# Mutating a nanobody against a bacterial PIN domain

The binder covered a largely nonpolar, helical patch and the neighbouring loops of a PIN domain-containing protein from the Rhizobium/Agrobacterium group. Every structure and effect on binding described here came from computation, not experiment.

Target sequence: MRVLLDTHMIIAIVQRKLTDRFPDVQRVLLDAATEGFVSVASLWEIAIKTRLGKLQPGLTLDVIPAYLQGTGLKILPIDIAHVITAADPEPETRDPFDRLLLAQCKVEGLQLATVDRLLADHPLALRL

Starting nanobody: EVQLVESGGGLVQAGGSLRLSCVASGIISDLDGAAWYRQPPGNERDWVATIIDDKIGYADSVKGRFTVSRDNAKNTLYLQMNSLEPEDTATYYCWDFDSEIWGQGTLVTVSS

This is the structural model for those sequences.
């Protein structure tokens, strides 16, 4: 399966807490058939929150992409199609980062791994 | 004191091969999470490859030409570089994610 991780999952990976916080996601990613992705949108959200003092990711920002790729994740850039495509069906969240992640899932044929209650029932969300 | 020491750099002709080593000394985490970076002359440090446990990621520019391996008994990370090009000329550094330290670097020069 092809899975896009939400920003909370990426933060947990960078902090080395994925197994403790999201064991079902860890199990999905351990499956050799799974392709895991991290969006540049999540990296941007992490950078913003870190610079505002709202997040301590546990690594300096400039080495986070290298770390994530070393765990087997692929980095998904933001393309024009991602930004102009509506998140459909309409999600309950108004968070622009989460809405962009859903649009990327639609365009790229991915399922969103999330525990956010505003996203988890969305048709594009991965059922855990 | 924790140290990372890179070695194996030198002058090589285009199309040639080199093997770099990064030896960890002191209190170290077995290099379970480590990376190779390179800094071309006059440029910023670029990511080359990362190894986390048994998974490895490579930058697109080196994929298929470079191979990372690790020998935990020797606390050593290796970078096998094949089909070298002049664009691979750089000082190569290793990074340890646990101790958050850099090595001092080893210079690789690829002549055309």
């Amino acid at each position: 399966m092809r899975v896009l991780l939400d920003t909370h999952m990426i933060i947990a990976i960078v902090q080395r807490k994925l197994t403790d916080r999201f064991p079902d996601v860890q199990r999905v990613l351990l499956d050799a058939a799974t392709e895991g992705f991290v969006s540049v949108a999540s990296l941007w959200e992490i950078a913003i929150k870190t610079r505002l003092g709202k997040l301590q990711p546990g690594l300096t920002l400039d080495v986070i992409p290298a770390y994530l790729q070393g765990t087997g994740l692929k980095i998904l850039p933001i393309d024009i199609a991602h930004v102009i495509t509506a998140a459909d069906p309409e999600p309950e969240t108004r968070d622009p980062f989460d809405r962009l992640l859903l649009a990327q899932c639609k365009v790229e044929g991915l399922q969103l791994a999330t525990v956010d209650r505003l996203l988890a029932d969305h048709p594009l969300a991965l059922r855990l | 004191e924790v140290q990372l020491v890179e070695s194996g750099g030198g002058l090589v002709q285009a199309g040639g091969s080199l093997r770099l080593s990064c030896v960890a000394s002191g209190i170290i985490s077995d290099l379970d999470g480590a990376a190779w970076y390179r800094q071309p002359p006059g440029n910023e440090r670029d990511w080359v490859a990362t190894i986390i446990d048994d998974k490895i990621g490579y930058a697109d520019s080196v994929k298929g030409r470079f191979t990372v391996s690790r020998d935990n008994a020797k606390n050593t990370l290796y970078l096998q570089m094949n089909s070298l090009e002049p664009e691979d000329t750089a000082t190569y550094y290793c990074w340890d994610f646990d101790s958050e330290i850099w090595g001092q670097g080893t210079l690789v020069t690829v002549s055309s």

Residues are numbered sequentially along each chain, without an antibody numbering scheme. The helical patch ran from target D62 to T71, flanked by loop residues R16, L59, T60 and G72. The binder's CDR2 lay over its Y67, G70 and T71 end, CDR3 reached V63, L59 and R16, and framework residues Y37 and W47 met target A66. All mutations were in the binder, each round building on the best design so far.

## CDR2 and CDR3 along the helix

Round 1 combined G57R in CDR2 with F97M in CDR3, and predicted binding was much weaker. G57 had only grazed target Q69 and G70, whereas F97 had rested against L59, V63, A66 and Y67. The variant could not be placed reliably, and either the bulky arginine or the lost ring might have been responsible.

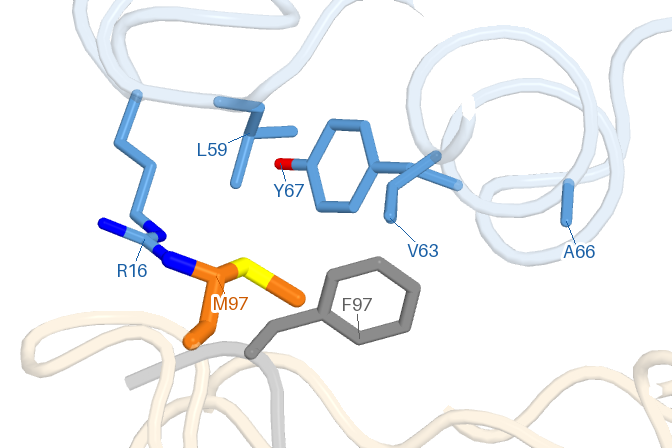
F97M beside target L59, V63, A66 and Y67, with the old side chain gray, the new one orange and target residues blue. Dashes in these pictures mark polar contacts in a single prediction; the text follows the consensus of the predictions, so the two can differ.

In round 2, K55Q in CDR2 was predicted to impair binding severely. The lysine had leaned on target T71, and the shorter, uncharged glutamine left the complex without a dependable arrangement. That contact alone did not explain so large a loss.

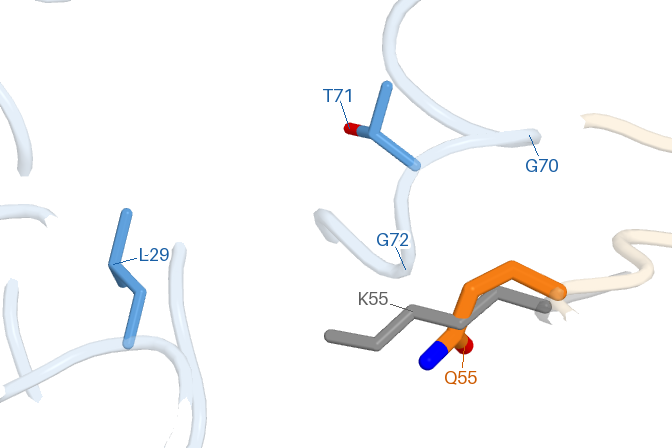
K55Q near target G70, T71 and G72.

F97E, in round 3, made the nanobody far less likely to bind, by the model. No trustworthy pose emerged, plausibly because a charged carboxylate was costly to bury against target L59, V63, A66 and Y67.

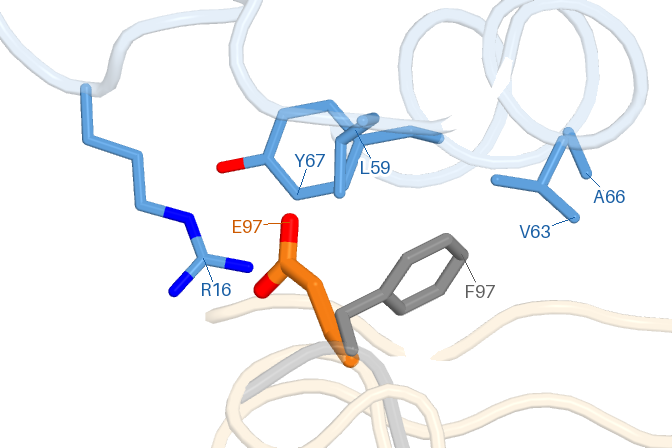
F97E, overlaid on the earlier pose, with target L59, V63, A66 and Y67.

Round 4 paired F97G with E100D, both in CDR3, and predicted binding was greatly reduced. Glycine removed the ring altogether, while aspartate shortened a side chain that had just brushed target G58 and L59. The pose became uncertain, with the lost nonpolar surface the likelier cause.

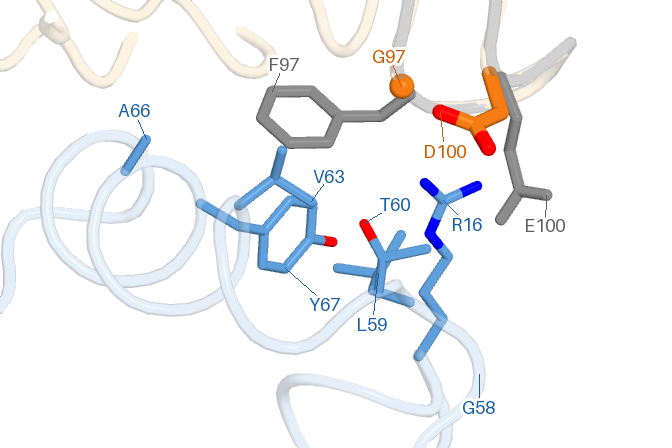
F97G and E100D, overlaid on the earlier pose, with target G58, L59, T60, V63 and Y67.

With I52V and K55S in round 5, predicted binding was stronger. Like isoleucine, V52 sat against target Y67, G70 and T71, and S55 still touched T71. Smaller side chains may have let CDR2 settle closer to the helix, though the unchanged contacts neither showed this nor singled out one mutation. Both were carried forward.

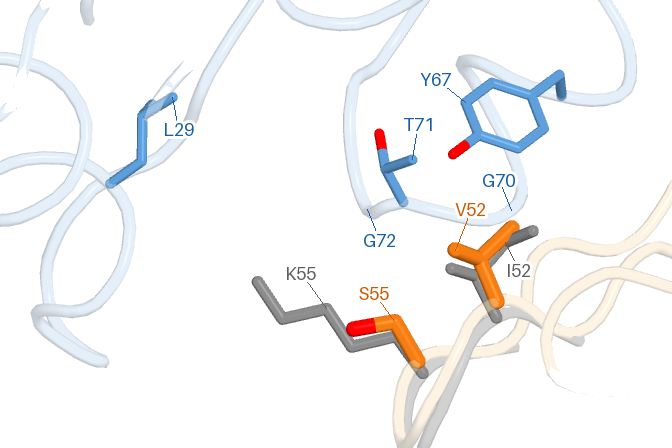
I52V and K55S facing target Y67, G70 and T71.

Round 6 introduced F97Y, which was predicted to impair binding sharply. Tyrosine added only a hydroxyl, yet the model could no longer position the binder with confidence. The patch around target L59, V63, A66 and Y67 may have offered that group neither room nor a partner.

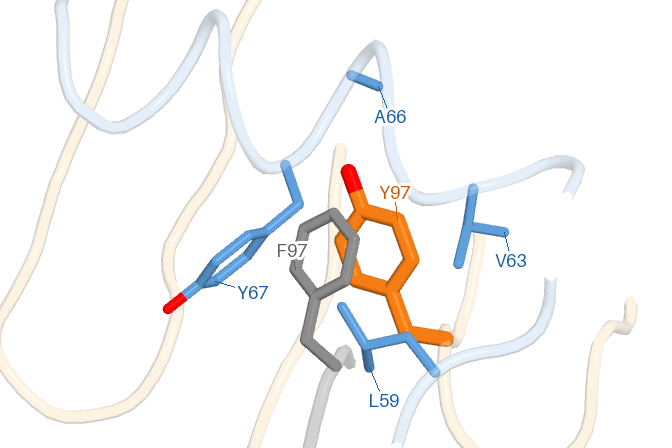
F97Y beside target L59, V63, A66 and Y67.

After F97I in round 7, predicted binding was far weaker, with no well-defined complex. Isoleucine was nonpolar too, so hydrophobicity alone seemed insufficient. A short, branched chain probably could not span target L59 to Y67 as the flat ring had.

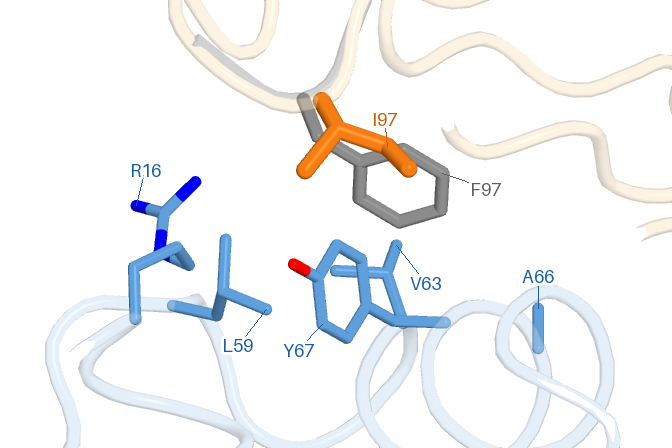
F97I, overlaid on the earlier pose, with target L59, V63, A66 and Y67.

## The helix end and the flanking loops

Round 8 made I56T in CDR2, and predicted binding was improved. Both residues only skimmed target Q69 and G70. The gain in contacts came in CDR3, where binder E100 formed hydrogen bonds to the backbone and side chain of target T60. That suggested an indirect effect, which the contacts at position 56 did not explain. T56 joined the best design so far.

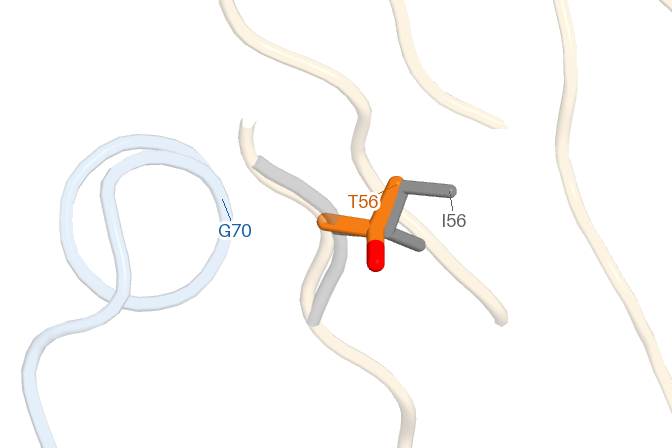
I56T near target G70.

V52H, in round 9, left the binder much less likely to bind, by the model, and without a reliable pose. Valine, like isoleucine before it, had nestled against target Y67, G70 and T71. A wider, polar ring presumably suited that close approach poorly.

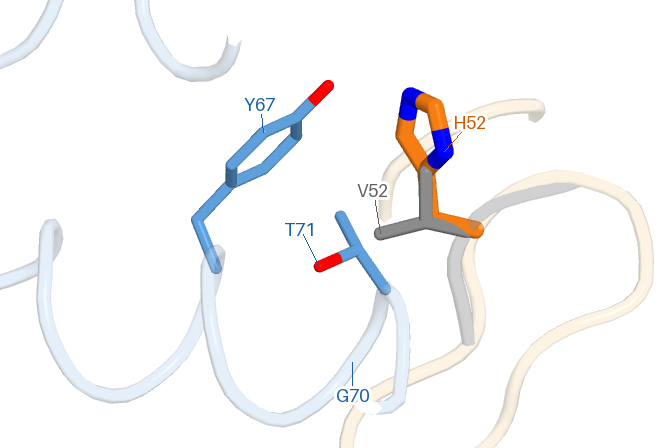
V52H, overlaid on the earlier pose, with target Y67, G70 and T71.

Round 10 brought S55T and F97D together, and predicted binding fell steeply. Threonine added a methyl group near target T71, while aspartate put a charge on the nonpolar patch. No convincing complex formed. The resemblance to F97E pointed to aspartate, although threonine was not tested alone.

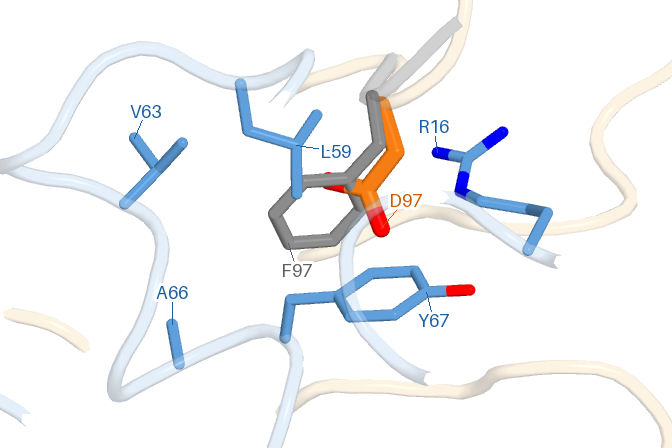
F97D, overlaid on the earlier pose, with target L59, V63, A66 and Y67.

## The centre of the helix face

In round 11, T50M in CDR2 and D98V in CDR3 were predicted to impair binding heavily. T50 had touched target A66 and G70 and hydrogen-bonded to the A66 backbone, while D98 had formed a salt bridge with target R16. Neither nonpolar replacement could supply those polar side-chain interactions, and either loss might have explained the indeterminate pose.

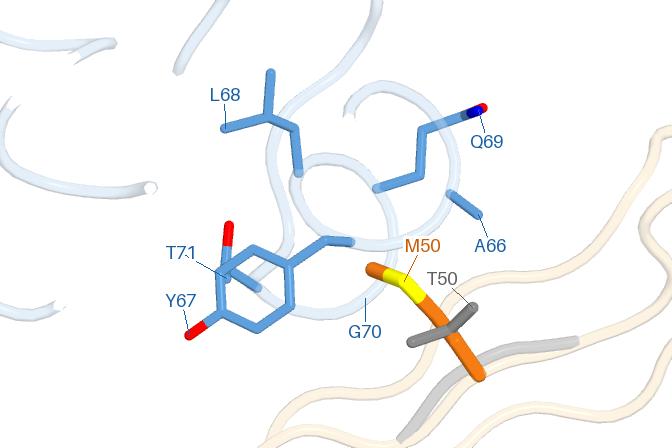
T50M, overlaid on the earlier pose, with target A66, Y67, G70 and T71.

Round 12 tried T50Y with S55H, and predicted binding was much reduced. Y50 kept a hydrogen bond to the target's A66 backbone and met V63, A66 and Y67, while H55 extended beyond T71 to Y67 and G70. The binder shifted, however. Its Y37 gained hydrogen bonds to target T60 and D62, its W47 moved from Q69 to V63, and its V52 lost G70 and T71. The larger rings apparently displaced a better fit, despite making new contacts.

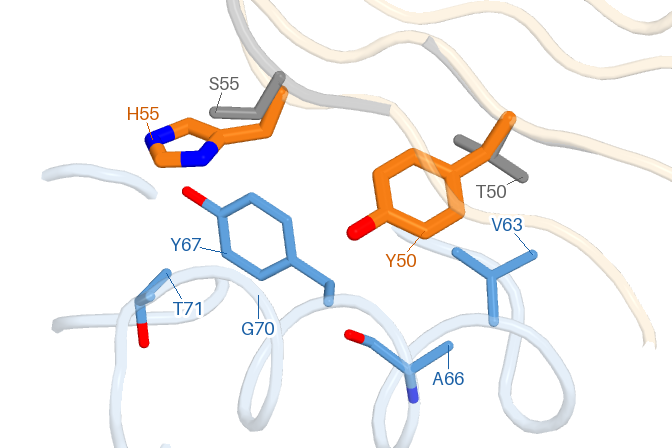
T50Y and S55H with target V63, A66, Y67, G70 and T71, the old binder overlaid on the new pose.

G33A in CDR1 and W95L in CDR3, the mutations of round 13, were predicted to improve binding. Glycine had made no steady contact, whereas alanine's methyl group reached target Y67. Leucine kept tryptophan's contact with target V63 using less bulk, and binder E100 now rested against L59 and T60. Filling one gap while easing crowding nearby may have helped, but the contributions could not be separated. Both mutations were kept.

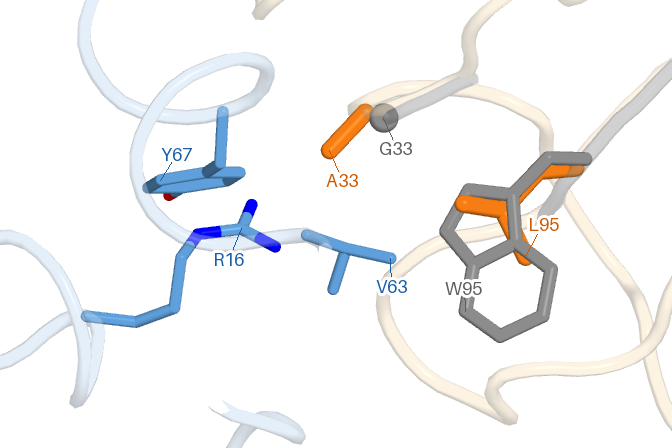
W95L and G33A beside target V63 and Y67.

## The T71 edge and the nonpolar patch

With S55Q in round 14, predicted binding was essentially unchanged. Glutamine touched target T71 just as serine had, and serine stayed. The same residue had been very damaging in round 2, so its effect appeared to depend on the rest of the binder.

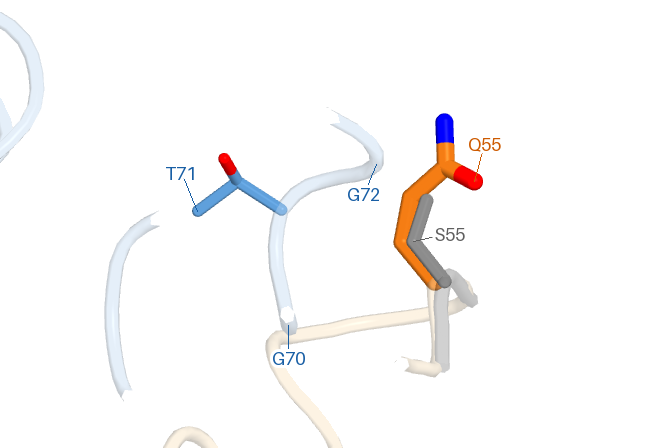
S55Q near target G70, T71 and G72.

Round 15 combined S55Y with F97W, and the design was far less likely to bind, by the model. Larger side chains now faced both target T71 and the patch from L59 to Y67, and no credible pose was found. Crowding at either site was a possible cause.

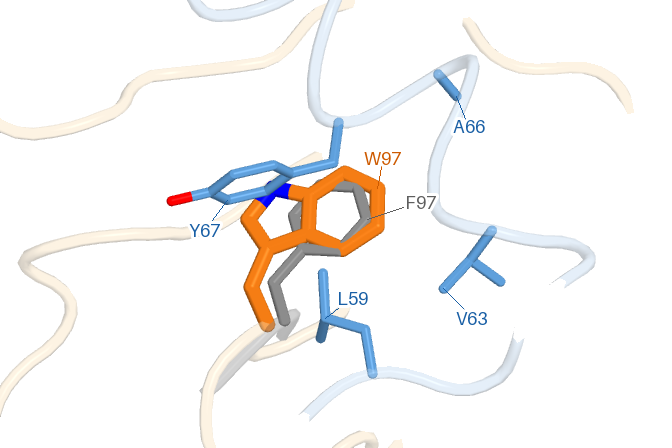
F97W beside target L59, V63, A66 and Y67.

In round 16, G57S with F97Y gave much weaker predicted binding. S57 met target Q69, and binder S55 gained a hydrogen bond to the G70 backbone. Y97 retained L59, V63 and Y67 but lost A66, while binder T50 lost its contact and hydrogen bond with A66, and binder A33 left Y67. Gains at the edge seemingly could not offset a loosened centre. Round 6 made tyrosine a suspect without clearing serine.

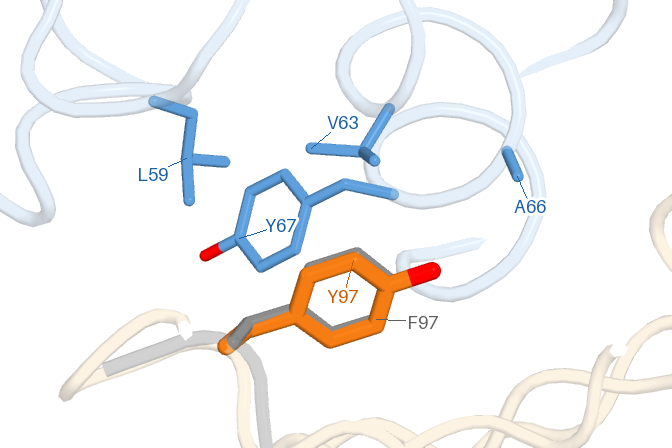
F97Y with target L59, V63, A66 and Y67.

## What the target wants from a binder

The best design overall came from round 13 and carried G33A, I52V, K55S, I56T and W95L. Its modelled interface was confident, and its predicted binding was far stronger than that of the starting nanobody.

Final sequence: EVQLVESGGGLVQAGGSLRLSCVASGIISDLDAAAWYRQPPGNERDWVATIVDDSTGYADSVKGRFTVSRDNAKNTLYLQMNSLEPEDTATYYCLDFDSEIWGQGTLVTVSS

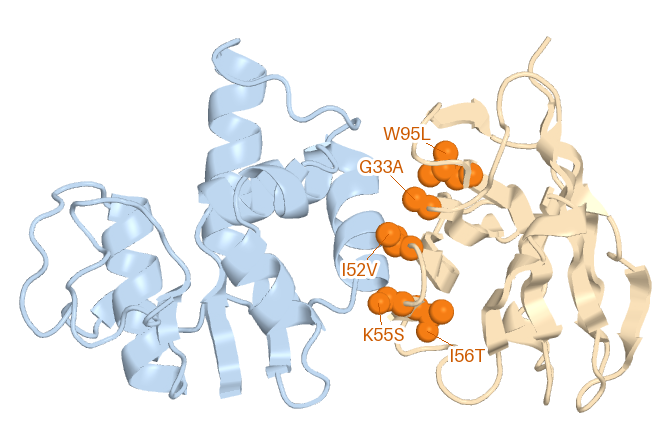
The final complex, with the target pale blue, the binder pale orange and side chains that differ from the start as orange spheres.

Above all, the predictions favored phenylalanine at binder position 97, spanning target L59, V63, A66 and Y67. Every variant that replaced it fared far worse. Around it, they favored compact nonpolar side chains, namely A33 and V52 against target Y67 and L95 against V63, though each arrived with a second mutation. Binder W47 covered target A66 and Q69 and was never varied.

The favored polar contacts ran from binder T50 to the target's A66 backbone, from D98 to R16, and from E100 to T60, with the last appearing after I56T. Position 55 accepted serine or, in the best design, glutamine.

The predictions argued against a charge or a different shape at position 97, histidine at 52, and bulky pairs of mutations at 50 and 55. They favored preserving the close fit over target A66 and Y67, even when an alternative offered new hydrogen bonds at the edge.